# Shaping a minibinder to the surface of a NUDIX hydrolase

The binder covers a patch of strands and loops on a NUDIX hydrolase from Alphaproteobacteria, where aromatic and aliphatic side chains lie among charged ones. It is a 92-residue minibinder that meets this surface with two helices. All structures and binding outcomes here are computed, and none comes from an assay.

Target sequence: MTEGAVGLQYGALPYRFSDSGALEILLVTTRRTKRWMIPKGWPIKGLKGTKSAAREAYEEAGVQGSIRIKATGVFSYAKRFDDCDFVIPCEVLVFPLLVKRQNKTWPESRQRQTRWFTPEEALSAICEESLRGLIASLVREIRNAACSFEAGAEQDSRVSNRELSIASPTNRRPHTKPLHG

Starting design: SEADREEFELLVELFRRLRKRFVRLARRFKRGEADENEKRMLNSAANFQIGILRVLRRKYPGYPEFRRLFENTGAYDRVIREAERIIDELRQ

The predicted pose of the binder on its target:
Amino acid sequence: MTEGAVGLQYGALPYRFSDSGALEILLVTTRRTKRWMIPKGWPIKGLKGTKSAAREAYEEAGVQGSIRIKATGVFSYAKRFDDCDFVIPCEVLVFPLLVKRQNKTWPESRQRQTRWFTPEEALSAICEESLRGLIASLVREIRNAACSFEAGAEQDSRVSNRELSIASPTNRRPHTKPLHG
Amino acid sequence: SEADREEFELLVELFRRLRKRFVRLARRFKRGEADENEKRMLNSAANFQIGILRVLRRKYPGYPEFRRLFENTGAYDRVIREAERIIDELRQ
């Protein structure tokens, strides 16, 4: 699967809970085709996959928070090079990112739009079927965990407040890989 | 342009990764040790090495790094011929 991928990328799947507790997903527009997508990019030299994914989320969408160490899955897409018939099949390893803040300015804020979607809106906005499956699966996991926590809280009020690791601030390593697909 | 330079560097990096994979798997295949998944991966690496080299020559033939890495060494033709032989062998 990922081992045989021609192109490997890392992506963040940013989510938050609104003031009312509703789950929301952040998407960004792609630079060229203006389609809704998660933040993603090529491996950044010297960074692990989670750190690469978190950096892409900051650079593309201005978000920071706690990124999971374990990927939620992989999705596939075809990377085109503009004036060529050549296409590279790519796989994107995806890490959920619990967003703690979105900055007002960020490196790509003039090139990309961002929007917070309900899960249902996000599934409608995403073109890639395998990414839709990933989003749906993560949403189910989060909703089920909320149910299990509520049941467990009645039995053991001390179970609690494990914090996810804060994944990454901005890291300005000398890296000039420009193509964020 | 800056965007062109970045695309060039990405394609060269992808080529290097695919080349490393190709060499490893081709060796296993020639020794009769490659399973069906490894054969598919080898075929993929072979085809995409060819594709990347062709894109590089079409879009960046004037880049000194392209000429040093691929034309001045004869690697462009050598890699393509080697990959094509492996693809043909995999069809058998």

Each candidate adds mutations to the running best, initially the starting design, and is compared with it. Mutations are always in the binder.

## Both helices and the loops they face

Problem 1. The binder's L11 rests on target F81, and its R58 grazes target D83 and C84. Does L11F with R58M lose or gain predicted affinity?

Solution. It loses predicted affinity, and no reliable pose emerges. A bulkier ring or the loss of a positive charge near D83 could be responsible, but the two cannot be separated.

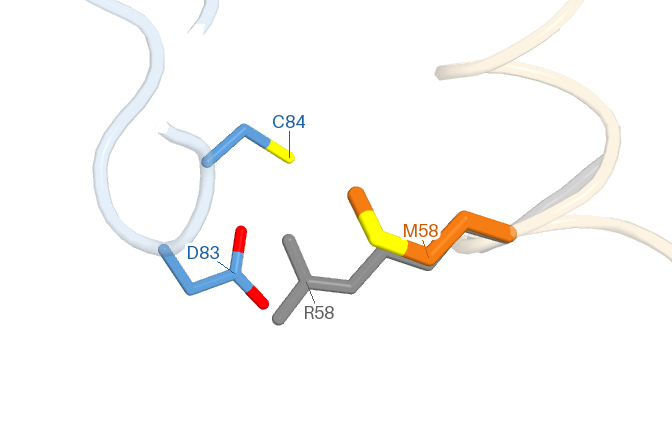
R58M on the earlier design's pose, with the old side chain gray, the new one orange, and target D83 and C84 blue. Here and below, any dashes link polar atoms that lie close in one sampled model; the text goes by what most predictions agree on, which may be fewer bonds.

Problem 2. The binder's E6 has no steady partner, while its F48 lies against target V6, F86 and P89. Indicate whether E6N with F48L raises, lowers or preserves predicted binding.

Solution. The pair raises it and becomes the running best. N6 hydrogen-bonds to the backbone of target P43, and L48 keeps V6 and F86 while releasing P89. Binder E7 also leaves target F81 to pack against and hydrogen-bond with target W42. The added hydrogen bonds may explain the gain, though neither mutation can take sole credit.

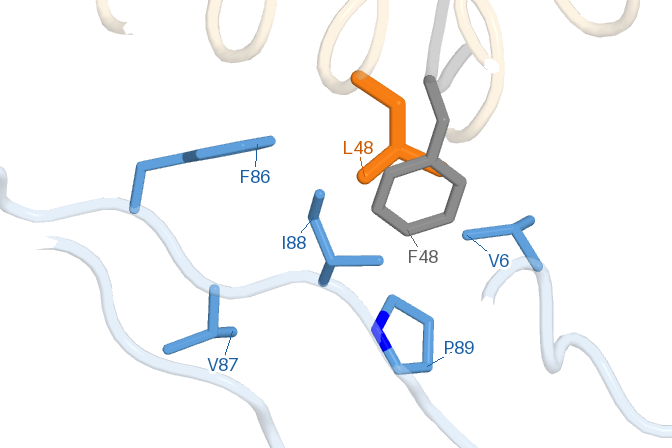
F48L beside target V6, F86 and P89.

Problem 3. Binder N6 bonds to the backbone of target P43, and binder R21 brushes target V6. If we introduce N6Y and R21W, does predicted binding go down?

Solution. Yes, it drops sharply, leaving no dependable pose. Tyrosine probably cannot reproduce the short amide's hydrogen bond, but either large ring might also crowd the interface.

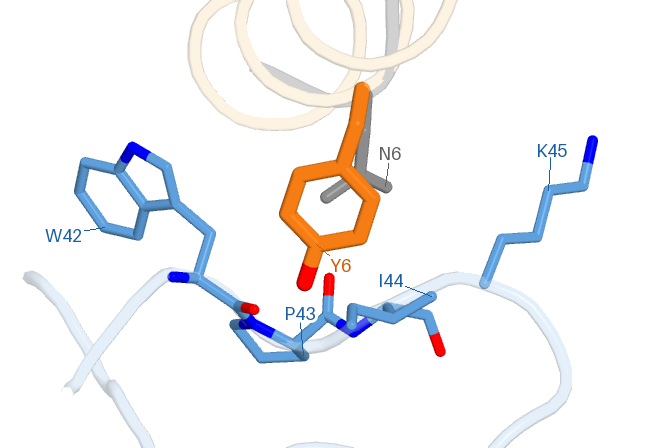
N6Y on the earlier design's pose, near target W42, P43, I44 and K45.

Problem 4. Binder E9 and R21 make only glancing contact with target K45 and V6, respectively. Does E9D with R21Y lose or gain modelled affinity?

Solution. It loses modelled affinity. Neither new residue holds a steady contact, although binder L14 picks up target G7. The shorter acid may attract K45 less, or tyrosine may suit this edge less well than arginine.

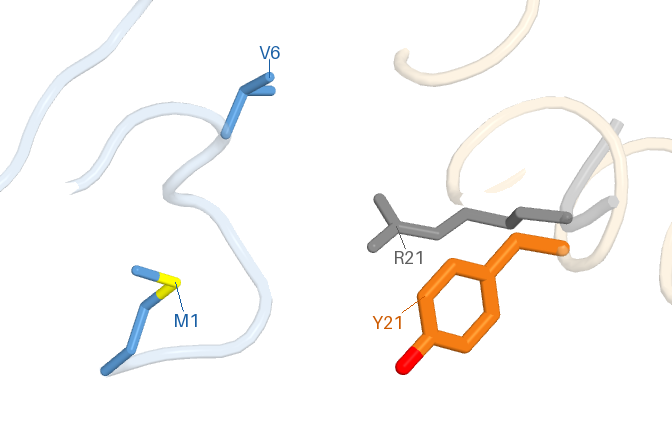
R21Y with target M1 and V6.

Problem 5. Binder E7 lies against target W42 and hydrogen-bonds to it. Indicate whether E7D raises, lowers or preserves computed binding.

Solution. It lowers it. D7 has no steady partner, binder N6 loses its bond to target P43, and binder V55 leaves target F81. New contacts elsewhere, with target A5, V6 and I88, do not compensate. Aspartate keeps the charge but is one carbon shorter, so reach appears to matter.

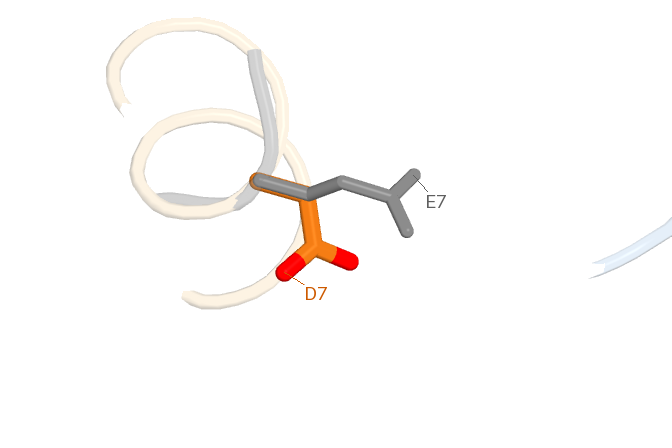
E7D, with the old binder laid onto the new pose and no target residue near enough to draw.

## Along the second helix

Problem 6. Binder G51 just meets target F86. With G51L, does predicted binding go down?

Solution. Yes, it falls steeply, and the binder cannot be placed with confidence. Glycine's lack of a side chain probably lets the helix approach F86, leaving too little room for leucine.

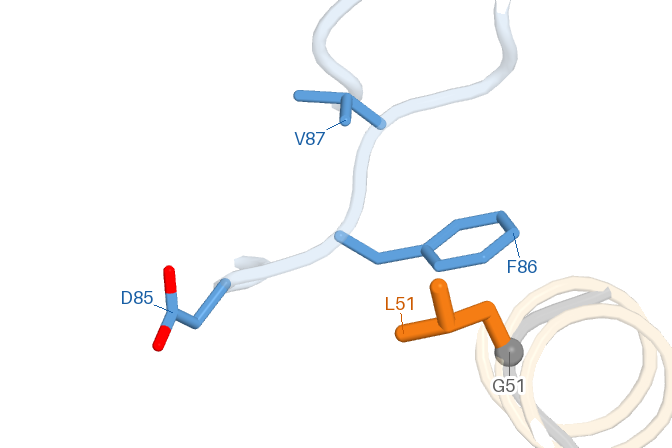
G51L on the earlier design's pose, facing target D85, F86 and V87.

Problem 7. Binder M41 leans on target M1. Does M41S lose or gain predicted affinity?

Solution. Neither: it is about level, and the running best keeps M41. Serine only skims target E3. The methionine contact seems to contribute little, perhaps because chain ends are often mobile.

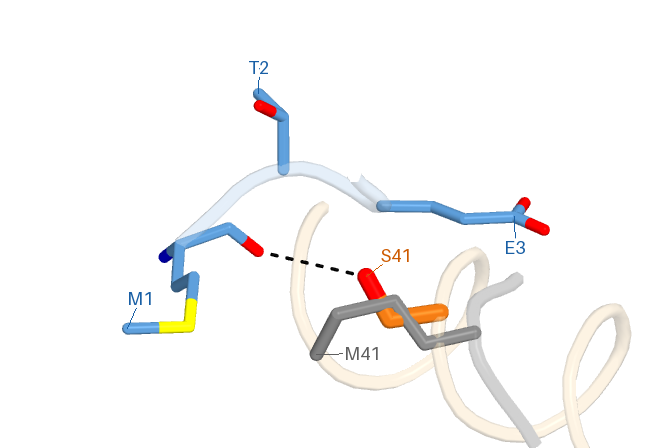
M41S near target M1, T2 and E3.

Problem 8. Binder K59 lightly touches target F81. Indicate whether K59R raises, lowers or preserves modelled binding.

Solution. It raises it, and K59R is carried forward. Arginine packs against F81 and forms a salt bridge with target D83. Its flat, charged guanidinium group suits both an aromatic ring and a carboxylate, which apparently outweighs the nearby positive charge of target R32.

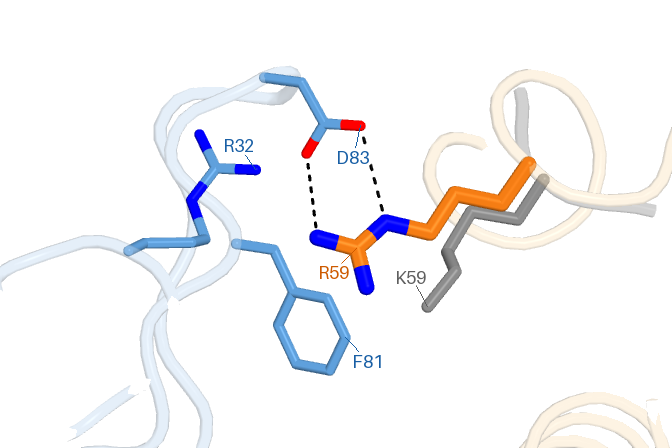
K59R among target R32, F81 and D83.

Problem 9. Binder L48 sits against target V6 and F86. If we introduce L48I, does predicted binding go down?

Solution. Yes, it drops. Isoleucine keeps both partners and adds target P89, so the contacts do not explain the loss. Branching next to the backbone may fit this helical site less well.

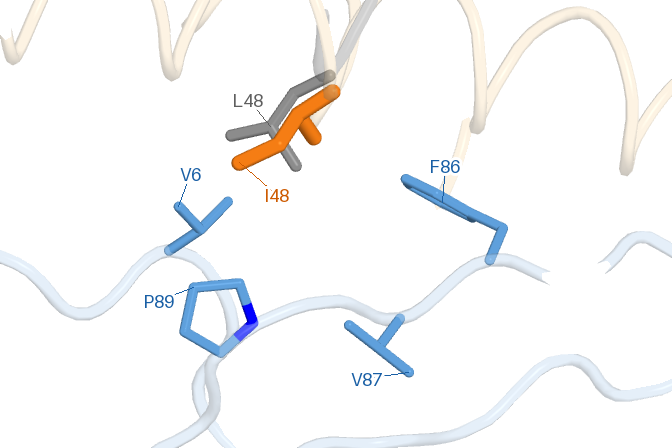
L48I beside target V6, F86, V87 and P89.

Problem 10. Binder V55 nestles among target F81, C84 and F86. Does V55L lose or gain computed affinity?

Solution. It loses a great deal of computed affinity. L55 keeps F81 and C84 but gives up F86. Binder R58 leaves C84 and binder R59 stops packing against F81, while binder L48 gains target P89. The longer side chain probably pushes this end of the helix out of a snug fit.

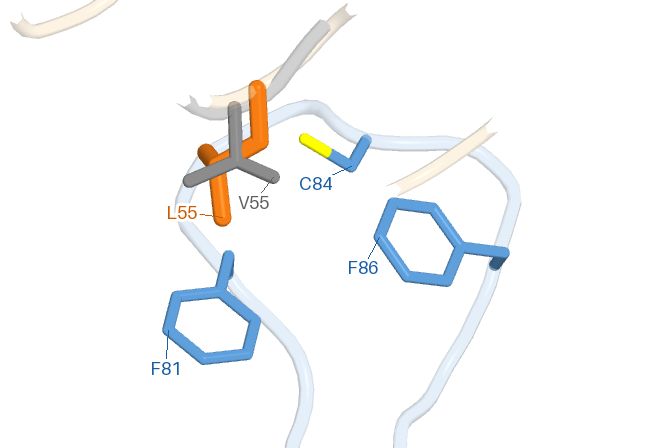
V55L with target F81, C84 and F86.

## The charged edges

Problem 11. Binder E7 rests on target W42, and binder R21 scarcely reaches target V6. Indicate whether E7R with R21K raises, lowers or preserves predicted binding.

Solution. The pair lowers it. The binder adopts a different pose, with R7 lacking a steady partner and K21 meeting target F81, C84 and the backbone of D82. Losing the glutamate's hold on W42 is a plausible cause, as with E7D, but R21K may contribute.

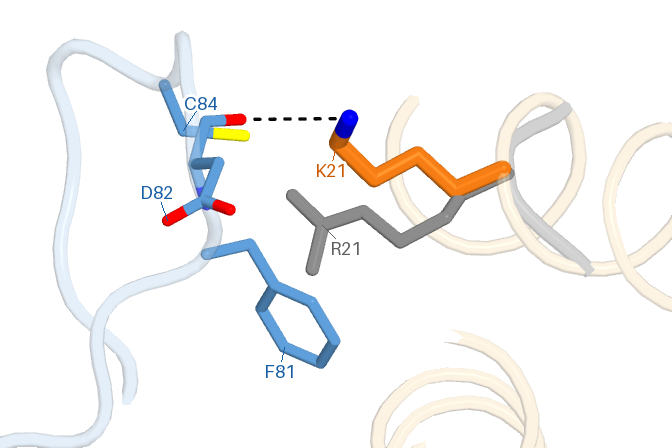
R21K near target F81, D82 and C84, with the old binder laid onto the new pose.

Problem 12. Binder R59 lies on target F81 and pairs with target D83, close to the like charge of target R32. With R59W, does modelled binding go down?

Solution. Yes, it drops a long way. Tryptophan packs only against target D82, and binder V55 loses target C84. Any relief from repulsion seems small beside the lost salt bridge and packing.

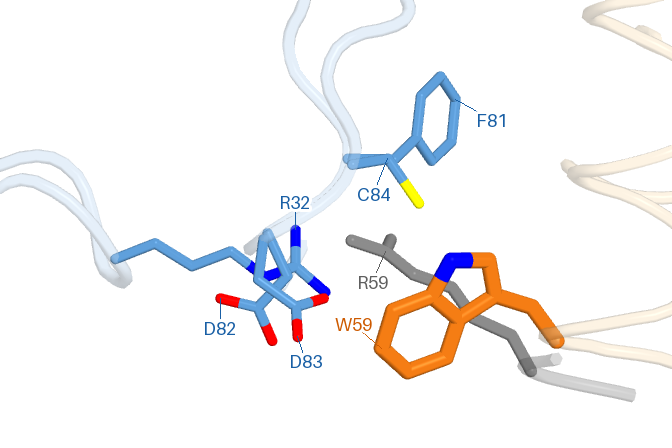
R59W with target R32, F81, D82, D83 and C84.

Problem 13. Binder R58 presses against target C84. Does R58Q lose or gain predicted affinity?

Solution. It loses predicted affinity. Glutamine touches both C84 and target D83, so lost packing is no obvious explanation. A positive charge may help near this acidic loop, which would also fit the candidate containing R58M.

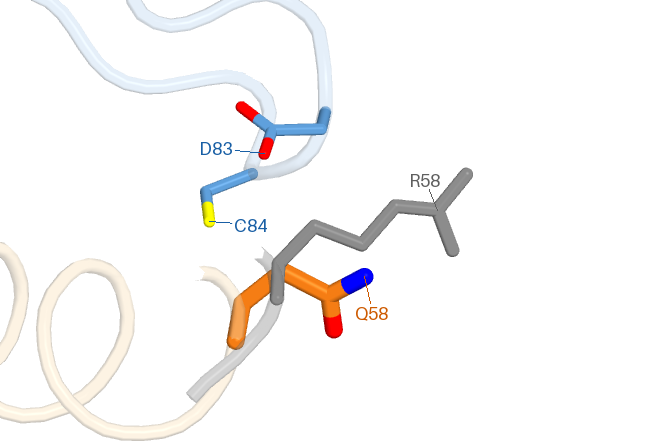
R58Q beside target D83 and C84.

## The face between target V6 and F86

Problem 14. Binder L18 has only marginal contact with target V6. Indicate whether L18Y raises, lowers or preserves computed binding.

Solution. It roughly preserves it, and L18 stays. Tyrosine settles against V6, but a salt bridge that the running best makes between binder E9 and target K45 disappears. The two changes may offset each other.

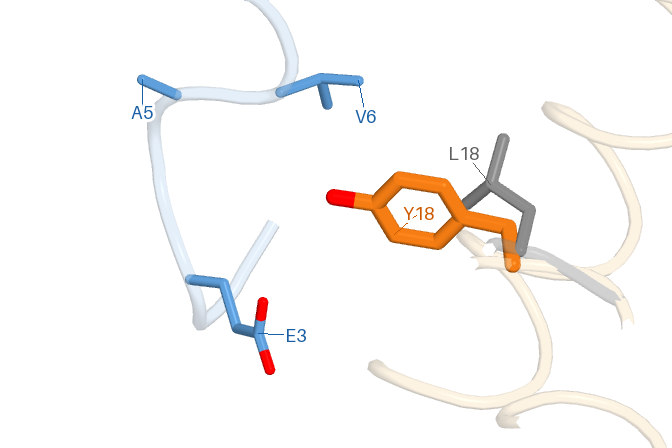
L18Y near target E3, A5 and V6.

Problem 15. Binder L14 contacts target V6 and I88. If we introduce L14I, does predicted binding go down?

Solution. No, it holds about steady, and L14 is retained. Isoleucine keeps V6 and trades I88 for target W42. Binder L48 takes up I88, and binder R17 hydrogen-bonds to the backbone of V6. This hydrophobic patch appears to accommodate either shape.

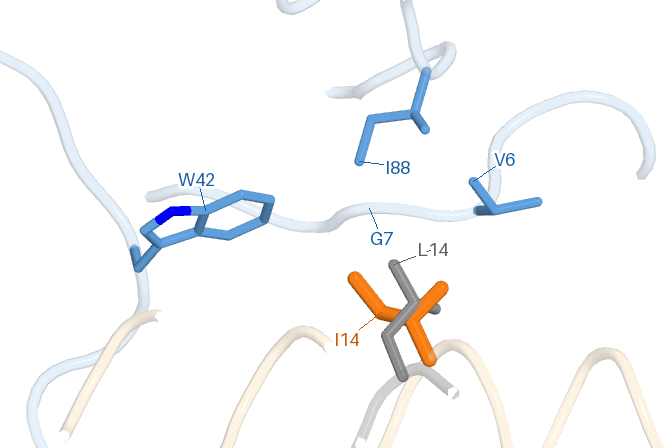
L14I among target V6, G7, W42 and I88.

Problem 16. Binder G51 lies just within reach of target F86. Does G51P lose or gain modelled affinity?

Solution. The modelled loss is large, with no trustworthy pose. Proline lacks the backbone hydrogen a helix needs and, like leucine, adds bulk where space is probably scarce.

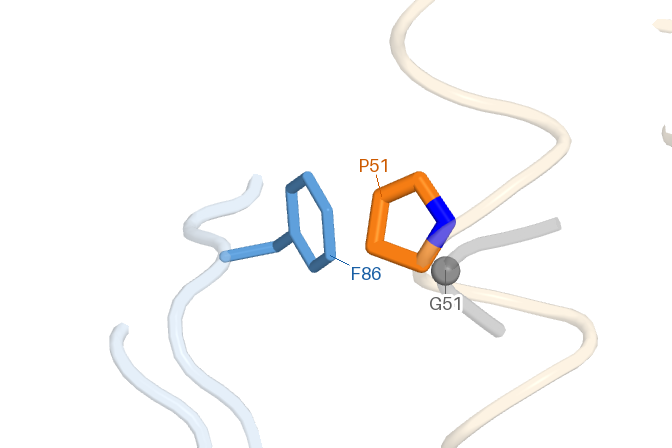
G51P on the earlier design's pose, next to target F86.

## Beside target W42

Problem 17. Binder L10 lies against target W42 and P43. Indicate whether L10Y raises, lowers or preserves predicted binding.

Solution. It raises it, and L10Y joins the running best. Tyrosine keeps both partners, adds target G7 and hydrogen-bonds to the backbone of target L8. A broad ring tipped with a hydroxyl likely suits this mix of nonpolar surface and exposed backbone. The gain comes even though binder E9 loses its salt bridge with target K45 and binder E2 approaches the like charge of target E59.

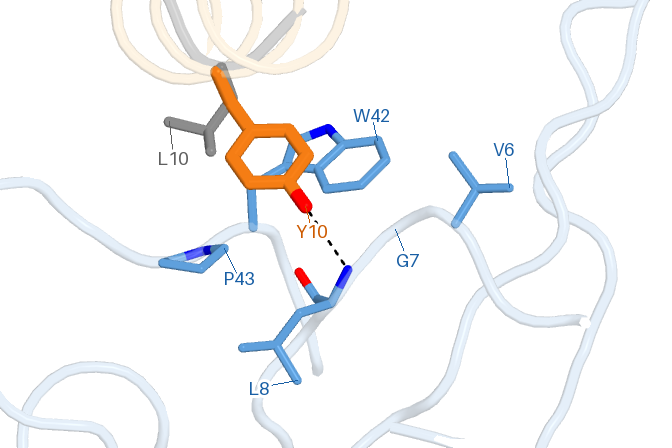
L10Y with target V6, G7, L8, W42 and P43.

## The whole interface

The best design overall carries E6N, L10Y, F48L and K59R. It is predicted to bind far better than the starting design, and its interface is modelled with confidence.

Final design: SEADRNEFEYLVELFRRLRKRFVRLARRFKRGEADENEKRMLNSAANLQIGILRVLRRRYPGYPEFRRLFENTGAYDRVIREAERIIDELRQ

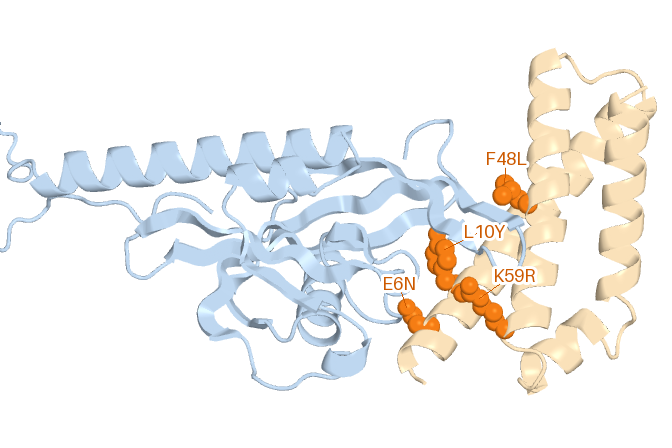
The final complex, with the target pale blue, the binder pale orange, and side chains that differ from the start as orange spheres.

On the binder's first helix, the predictions favor side chains that combine packing with hydrogen bonds. Glutamate at 7 reaches target W42, and tyrosine at 10 covers target G7, W42 and P43 while bonding to the backbone of target L8. Asparagine at 6 bonds to the backbone of P43, although its gain is seen only together with F48L. Leucine at 11 meets target F81, and either leucine or isoleucine serves at 14 against target V6.

On the second helix, they favor a close nonpolar fit around target F86: leucine at 48, glycine at 51 and valine at 55, alongside the unvaried isoleucine at 52. Arginines at 58 and 59 suit the target loop containing D83 and C84. Binder positions 18 and 41 each tolerate the one alternative tried.

The predictions argue against shortening the binder's E7, placing leucine or proline at 51, enlarging V55, using isoleucine at 48, or making 58 or 59 neutral. Candidates that replace binder R21 also fare worse, though each carries a second mutation. On this surface, the length and shape of a side chain appear to matter as much as its chemical class.